# Side-chain changes in a minibinder against a SnoaL-like protein

The target was a bacterial SnoaL-like domain-containing protein.

Target sequence: MKKVLVALFGLVAFYHAHVAADDFDYDAFVKAYYQAQVATQQPDATKEDLEHYLSFLTEDVGNQHFPNAPDDSREPDGKALMRKGMTHYLGGHTEYKAELMSYEVGYNAVVIKHKFSASGKRADGSEFSYAKTALDVLELEAGKVSVIRRYSK

Starting binder sequence: QDVFEDEEESYQLLLAILRALKRSKPRNPKQIAESEAFVIRFFERNGGISPEEVRAAFRAVFKV

The two are predicted to dock like this:
Amino acid sequence: MKKVLVALFGLVAFYHAHVAADDFDYDAFVKAYYQAQVATQQPDATKEDLEHYLSFLTEDVGNQHFPNAPDDSREPDGKALMRKGMTHYLGGHTEYKAELMSYEVGYNAVVIKHKFSASGKRADGSEFSYAKTALDVLELEAGKVSVIRRYSK
Amino acid sequence: QDVFEDEEESYQLLLAILRALKRSKPRNPKQIAESEAFVIRFFERNGGISPEEVRAAFRAVFKV
């Protein structure tokens, strides 16, 4: 009984770690990750949408926006800082359109090429709009995004 | 517009991808080879840097 129970727990823990490391479905991950990210940008985005996106990230996630926010360090409060910043802008778009153009996967590394356009109003009533093509260079750790590096123009 | 038409921007992107791959800590020859194939495939698809330059930069960074 004890040996069988210990073996089952060990096997389950090993299987989960092994599946996450060796058999990770990058295609499903990238599509779900990108869909969750886009959901946070919609005019009707909710705090639940934001938390769903954040669930893809490590607690200490590094978040770089090249070149103006160059720090990619993983700090204990990395996700908390992202939550704070994204909460501030949540629902600020009046329109948001996005396209996943392509992606490539490597060893715990993903590059997502995408484009998006957005419009909205600032707190002072002024309007903004923009369109960008971007590359998100992601590092993965145990099935979560540990560093985000965004390049856009 | 394509962010990656400029050679300088393409090179900066190449360095960022190489940094990400190195920080992911490939530990054996197979993982290193998979990383090399990935970056070559990326620039073959997207252009901006020749496969020869991509391979040379990869090998300089990974010392292979």

Every structure and every effect on binding described here came from computation rather than experiment.

## The binder's helices and loops

Trial 1 made the change L13K in the binder's first helix, and predicted affinity fell below that of the starting design. Neither version could be placed on the target with confidence, so no contact explained the cost of trading a hydrophobic side chain for a charged one.

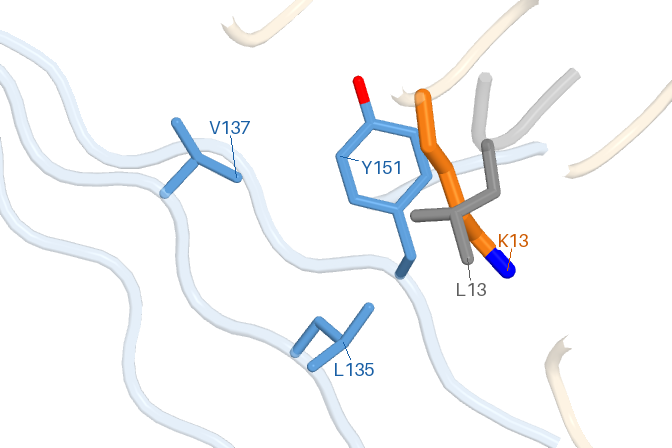
L13K with target residues L135, V137 and Y151, showing the old side chain in gray, the new one in orange and the target's residues in blue. Throughout, dashed lines are the polar contacts of just the one model drawn; the text goes by what most predictions agree on, which may be fewer bonds.

In trial 2, L13M/R45E yielded a binder predicted to be about equivalent to the running best, still the starting design. The pair kept position 13 hydrophobic and reversed a charge in the second helix, but the binding mode remained uncertain and neither change was kept.

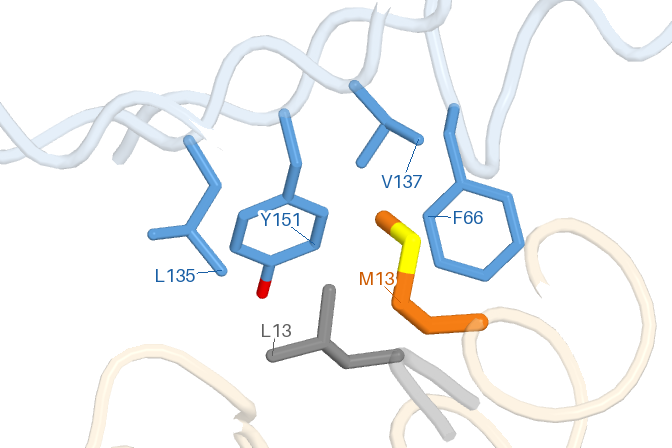
L13M with target residues F66, L135, V137 and Y151.

For trial 3, the model estimated that Q1M/D2E left binding essentially unchanged. These changes in the binder's N-terminal loop replaced an amide with a thioether and lengthened an acidic side chain. No reliable placement emerged, and both were set aside.

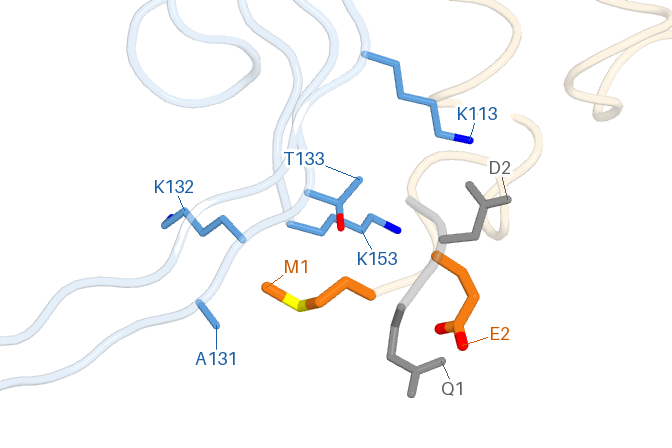
Q1M/D2E with target residues K113, A131, K132, T133 and K153.

Adding D2S in trial 4 was expected to make binding little different. Removing this loop's negative charge at position 2 did no more to settle the binder on the target than the previous trial had, so D2 stayed.

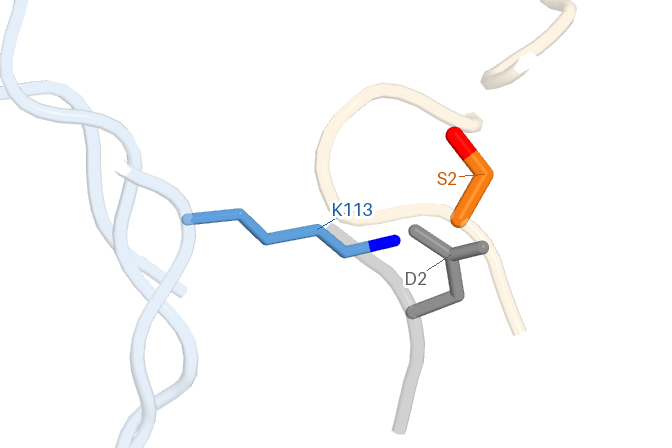
D2S with target residue K113.

Trial 5 tested R27F, and the computed verdict was destabilizing for binding. An aromatic ring replaced a positive charge in the loop between the binder's helices. Without a trustworthy complex the cause was unclear, and the starting design remained the running best.

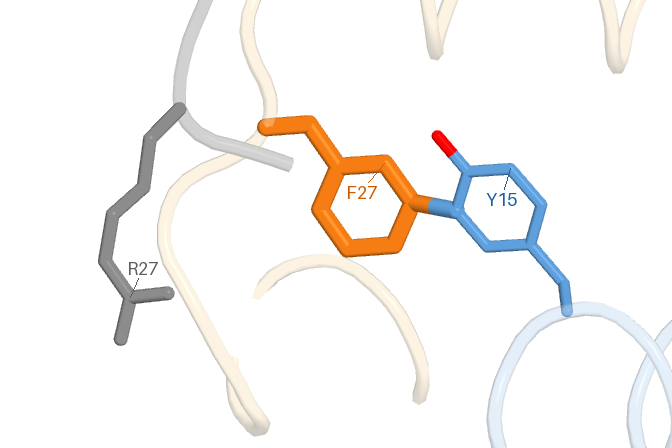
R27F with target residue Y15, the old binder laid onto the new pose.

With S35I/R41Y in trial 6, predicted affinity diminished against the running best. Both changes made the second helix more hydrophobic, but the binder's position was again too uncertain to assign blame. Both were dropped.

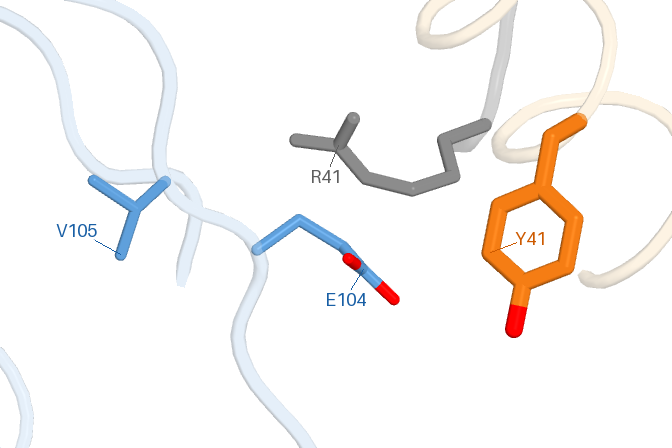
R41Y with target residues E104 and V105.

## Around target residues V111, L135 and Y151

In trial 7, L13F/F38M yielded a far tighter binder in the prediction and became the running best. The complex could now be modelled with confidence. Binder F13, in the first helix, lay against target V111, L135, V137 and Y151, a largely hydrophobic patch on the target's strands. Binder M38, in the second helix, rested on target E104, V105, G106 and V111.

Phenylalanine plausibly covered the broad patch better than leucine, while flexible methionine may have followed the neighboring strand more easily than a rigid ring. Neither change was tried alone, so the credit belonged to the pair.

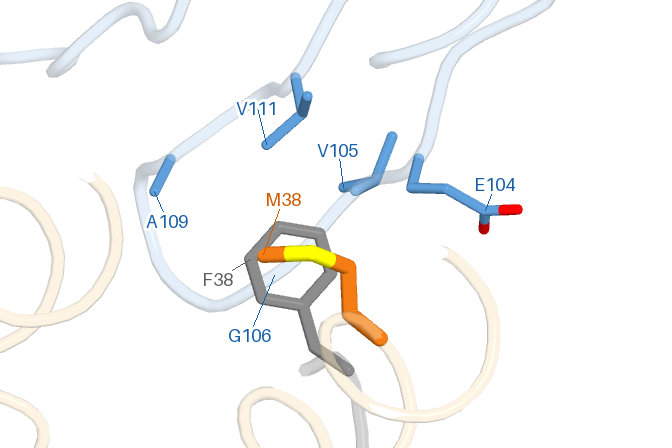
F38M with target residues E104, V105, G106, A109 and V111.

For trial 8, the model estimated that F4Y/R23L sharply diminished binding. In the running best, binder F4 reached from the N-terminal loop to target L135 and Y151, and binder R23, in the first helix, formed salt bridges with target D72 and E139. The variant no longer had a dependable placement and was discarded.

Leucine could not replace those salt bridges, although it removed a positive charge near target R149. Tyrosine also brought a hydroxyl to a hydrophobic contact. Either change could have caused the loss.

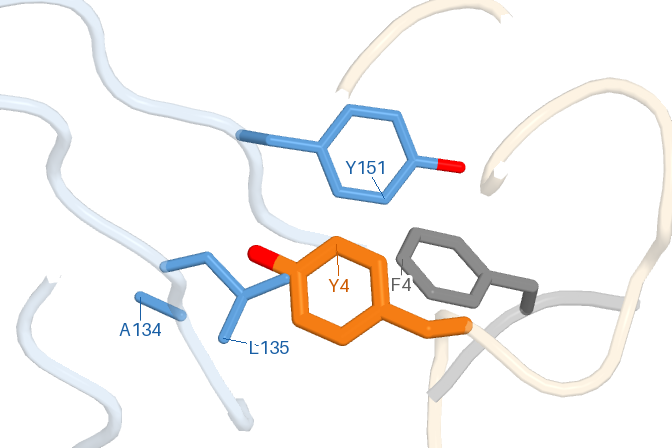
F4Y with target residues A134, L135 and Y151, the variant laid onto the earlier design's pose.

Adding E9N to the first helix in trial 9 was expected to make binding weaker. Binder E9 had formed a salt bridge with target K153 and a hydrogen bond to target Y151. The shorter, neutral asparagine still touched Y151 but made neither bond.

Elsewhere, binder F13, A16 and L21 lost contact with target Y151, F66 and A109, respectively. Glutamate's charge and reach seemed to help seat the helix, and E9 was retained.

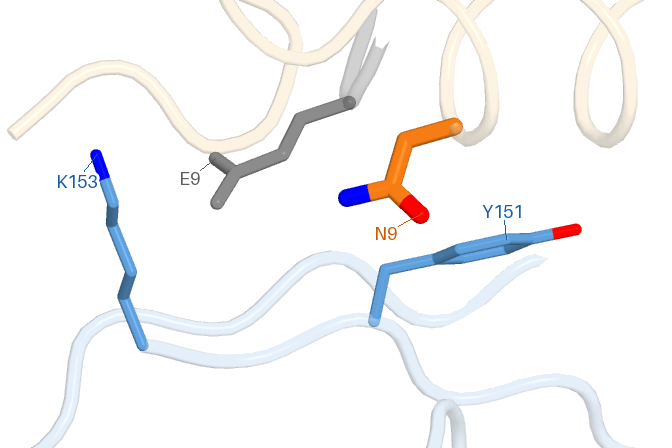
E9N with target residues Y151 and K153.

Trial 10 tested F13E/N46F, and the computed verdict was strongly destabilizing for binding. Binder F13 had covered the hydrophobic patch, while N46, in the second helix, had hydrogen-bonded to target K113. With both replaced, the model could not place the binder reliably.

Burying a carboxylate among valine and leucine side chains is generally costly, and a phenyl ring cannot stand in for an amide's hydrogen bond. The trial did not separate these explanations, and the running best stood.

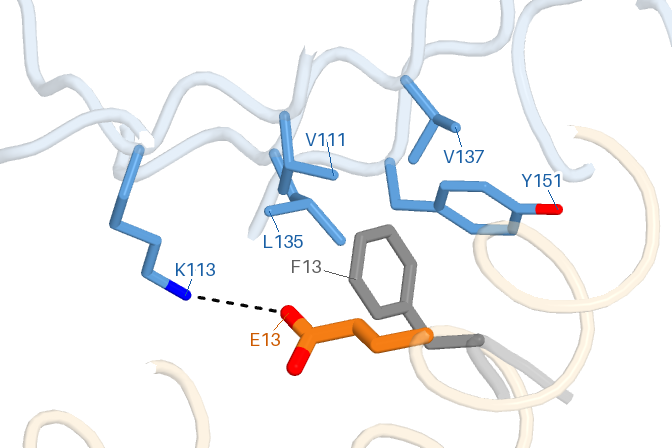
F13E with target residues V111, K113, L135, V137 and Y151.

## Around target residues F66, Y107 and R149

With A20N/Q31Y in trial 11, predicted affinity dropped below the running best. In the first helix, binder N20 kept alanine's contact with target E139 and added a hydrogen bond to the backbone of target Y107. In the second, binder Y31 kept glutamine's contact with Y107 and added packing and a hydrogen bond with target D22.

However, binder E9 lost its hydrogen bond to target Y151, binder F13 came away from the same tyrosine, and binder A16 left target F66. The new bonds may have come at the expense of the fit farther along the helix. Neither change was kept.

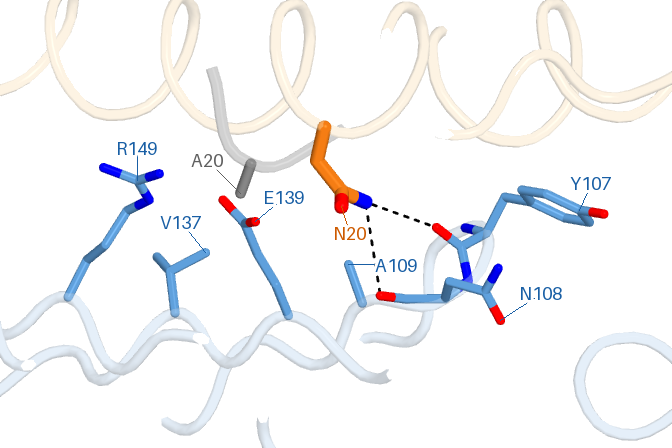
A20N with target residues Y107, N108, A109, V137, E139 and R149.

In trial 12, A16I/S35I yielded a binder predicted to be looser, and the pair was not carried forward. In the first helix, binder I16 reached target R149 as well as F66, which alanine had already touched. In the second, binder I35 leaned on target Y107 but could not make serine's hydrogen bond to its backbone. Binder S24 also lost its hydrogen bond to the backbone of target N108. Added packing apparently did not compensate for disturbing the contacts with this target loop.

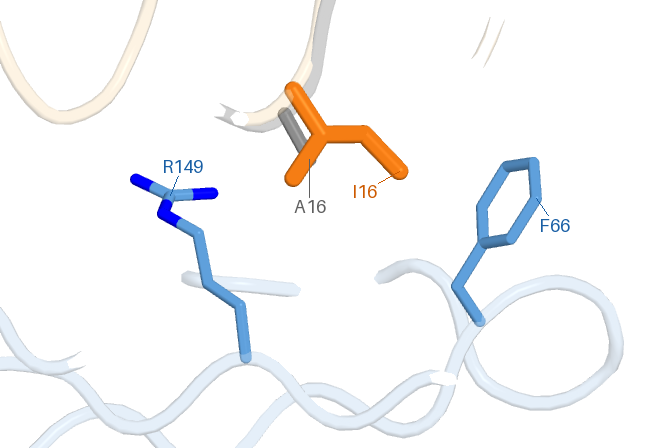
A16I with target residues F66 and R149.

For trial 13, the model estimated that S24N, near the end of the first helix, reduced binding. Asparagine preserved the hydrogen bond to the backbone of target N108, but its packing shifted from target Y107 and N108 to E139, and binder L21 parted from target A109. The larger side chain may have fitted poorly beside the loop. The running best was unchanged.

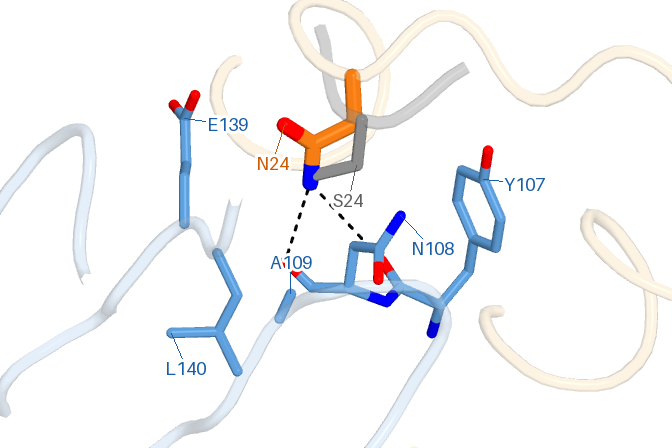
S24N with target residues Y107, N108, A109, E139 and L140.

Adding A16I alone in trial 14 was expected to make binding much tighter, and this variant became the running best. Isoleucine again spanned target F66 and R149, probably filling space that alanine had left beside the aromatic ring and the arginine's long side chain. Binder A20 gained contact with R149, and binder R41 hydrogen-bonded to the backbone of target V105.

The gain came despite losing the hydrogen bond from binder E9 to target Y151, and the contacts of binder L21 and S24 with target A109 and Y107. The result also identified S35I as the harmful change in trial 12, where it had masked a useful partner.

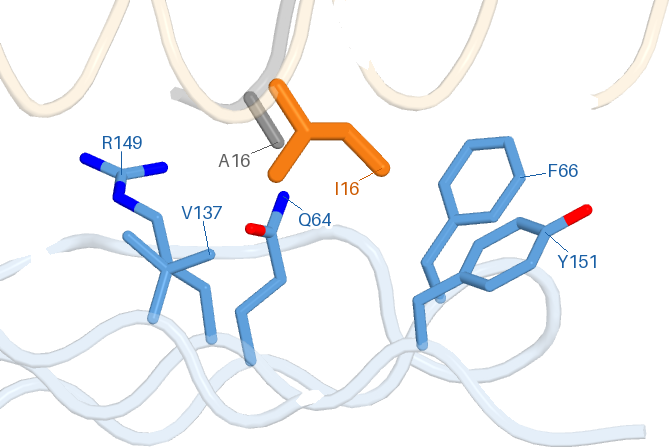
A16I with target residues Q64, F66, V137, R149 and Y151.

Trial 15 tested I16N, and the computed verdict was a large loss of binding. Asparagine still touched target F66 and R149, and added hydrogen bonds to target Q64 and R149. Binder E9 regained its bond to target Y151, and binder N46 gained packing against target K113. Meanwhile, binder F13 lost target V111, and binder R19 lost both its salt bridge with target D72 and its packing against R149.

An amide must give up bonds to water to enter an interface, so its new hydrogen bonds may have earned little. Position 16 appeared to favor hydrophobic bulk, and I16 stayed.

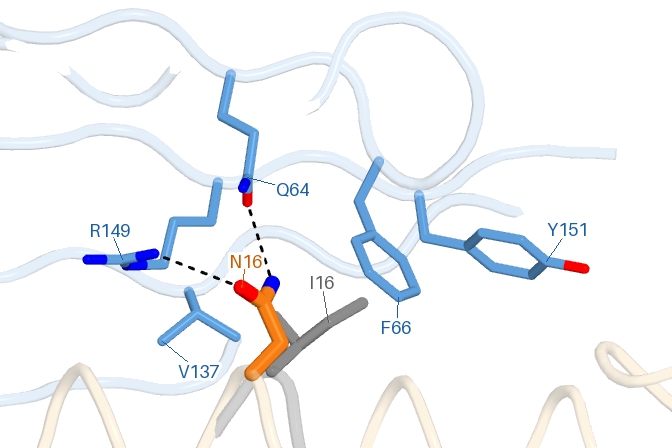
I16N with target residues Q64, F66, V137, R149 and Y151.

With S24A/E34Q in trial 16, predicted affinity improved over the running best, and both changes were kept. Binder A24 remained against target N108 but gave up serine's hydrogen bond. In the second helix, binder E34 had only grazed target V105, G106 and Y107, whereas Q34 settled against G106 and Y107 and hydrogen-bonded to the G106 backbone. Binder I16 also gained target Y151, and binder M38 gained target A109.

Unlike a carboxylate, glutamine can donate a hydrogen bond, and it is less costly to bury, which may have suited this stretch of backbone. Its contribution could not be separated from that of S24A.

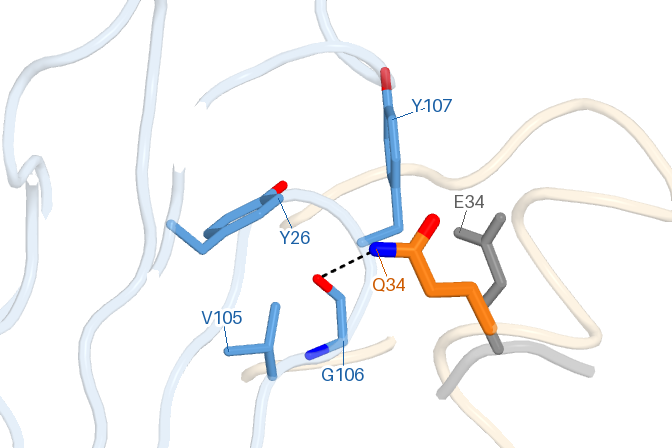
E34Q with target residues Y26, V105, G106 and Y107.

## The whole interface

The best design overall came from trial 16 and carried L13F/A16I/S24A/E34Q/F38M. It had a confidently modelled interface and was predicted to bind far better than the starting design.

Final binder sequence: QDVFEDEEESYQFLLIILRALKRAKPRNPKQIAQSEAMVIRFFERNGGISPEEVRAAFRAVFKV

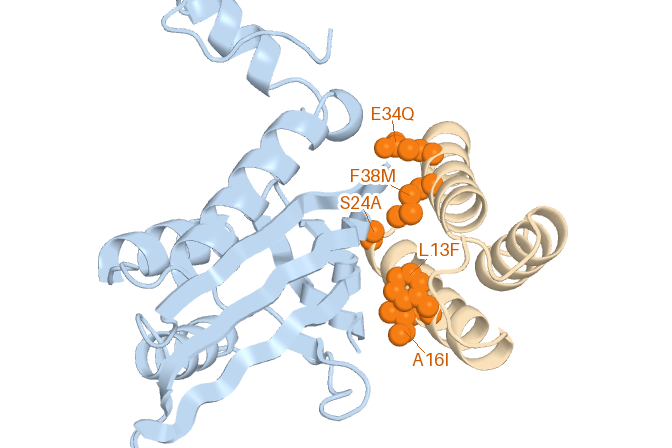
The final complex, with the target in pale blue, the binder in pale orange and the side chains that differ from the start as orange spheres.

The predictions favored a hydrophobic center. Binder F13 covered target V111, L135, V137 and Y151, flanked by binder F4, F42 and a flexible M38. The clearest single-position evidence was at binder position 16, where isoleucine against target F66 and R149 far outperformed both alanine and asparagine.

Around that center, the favored designs paired opposite charges: binder E9 with target K153, binder R19 with target D72, and binder R23 with target D72 and E139. Of these, only E9 was tested alone. Binder R41 and R45 also paired with target E104. Along target G106 to N108, the predictions favored neutral side chains able to bond to the backbone at binder positions 34 and 35, and a small residue at 24.

They disfavored charge at binder position 13, asparagine at 9, 16 or 24, and isoleucine at 35, as well as variants that gained hydrogen bonds while loosening the hydrophobic center.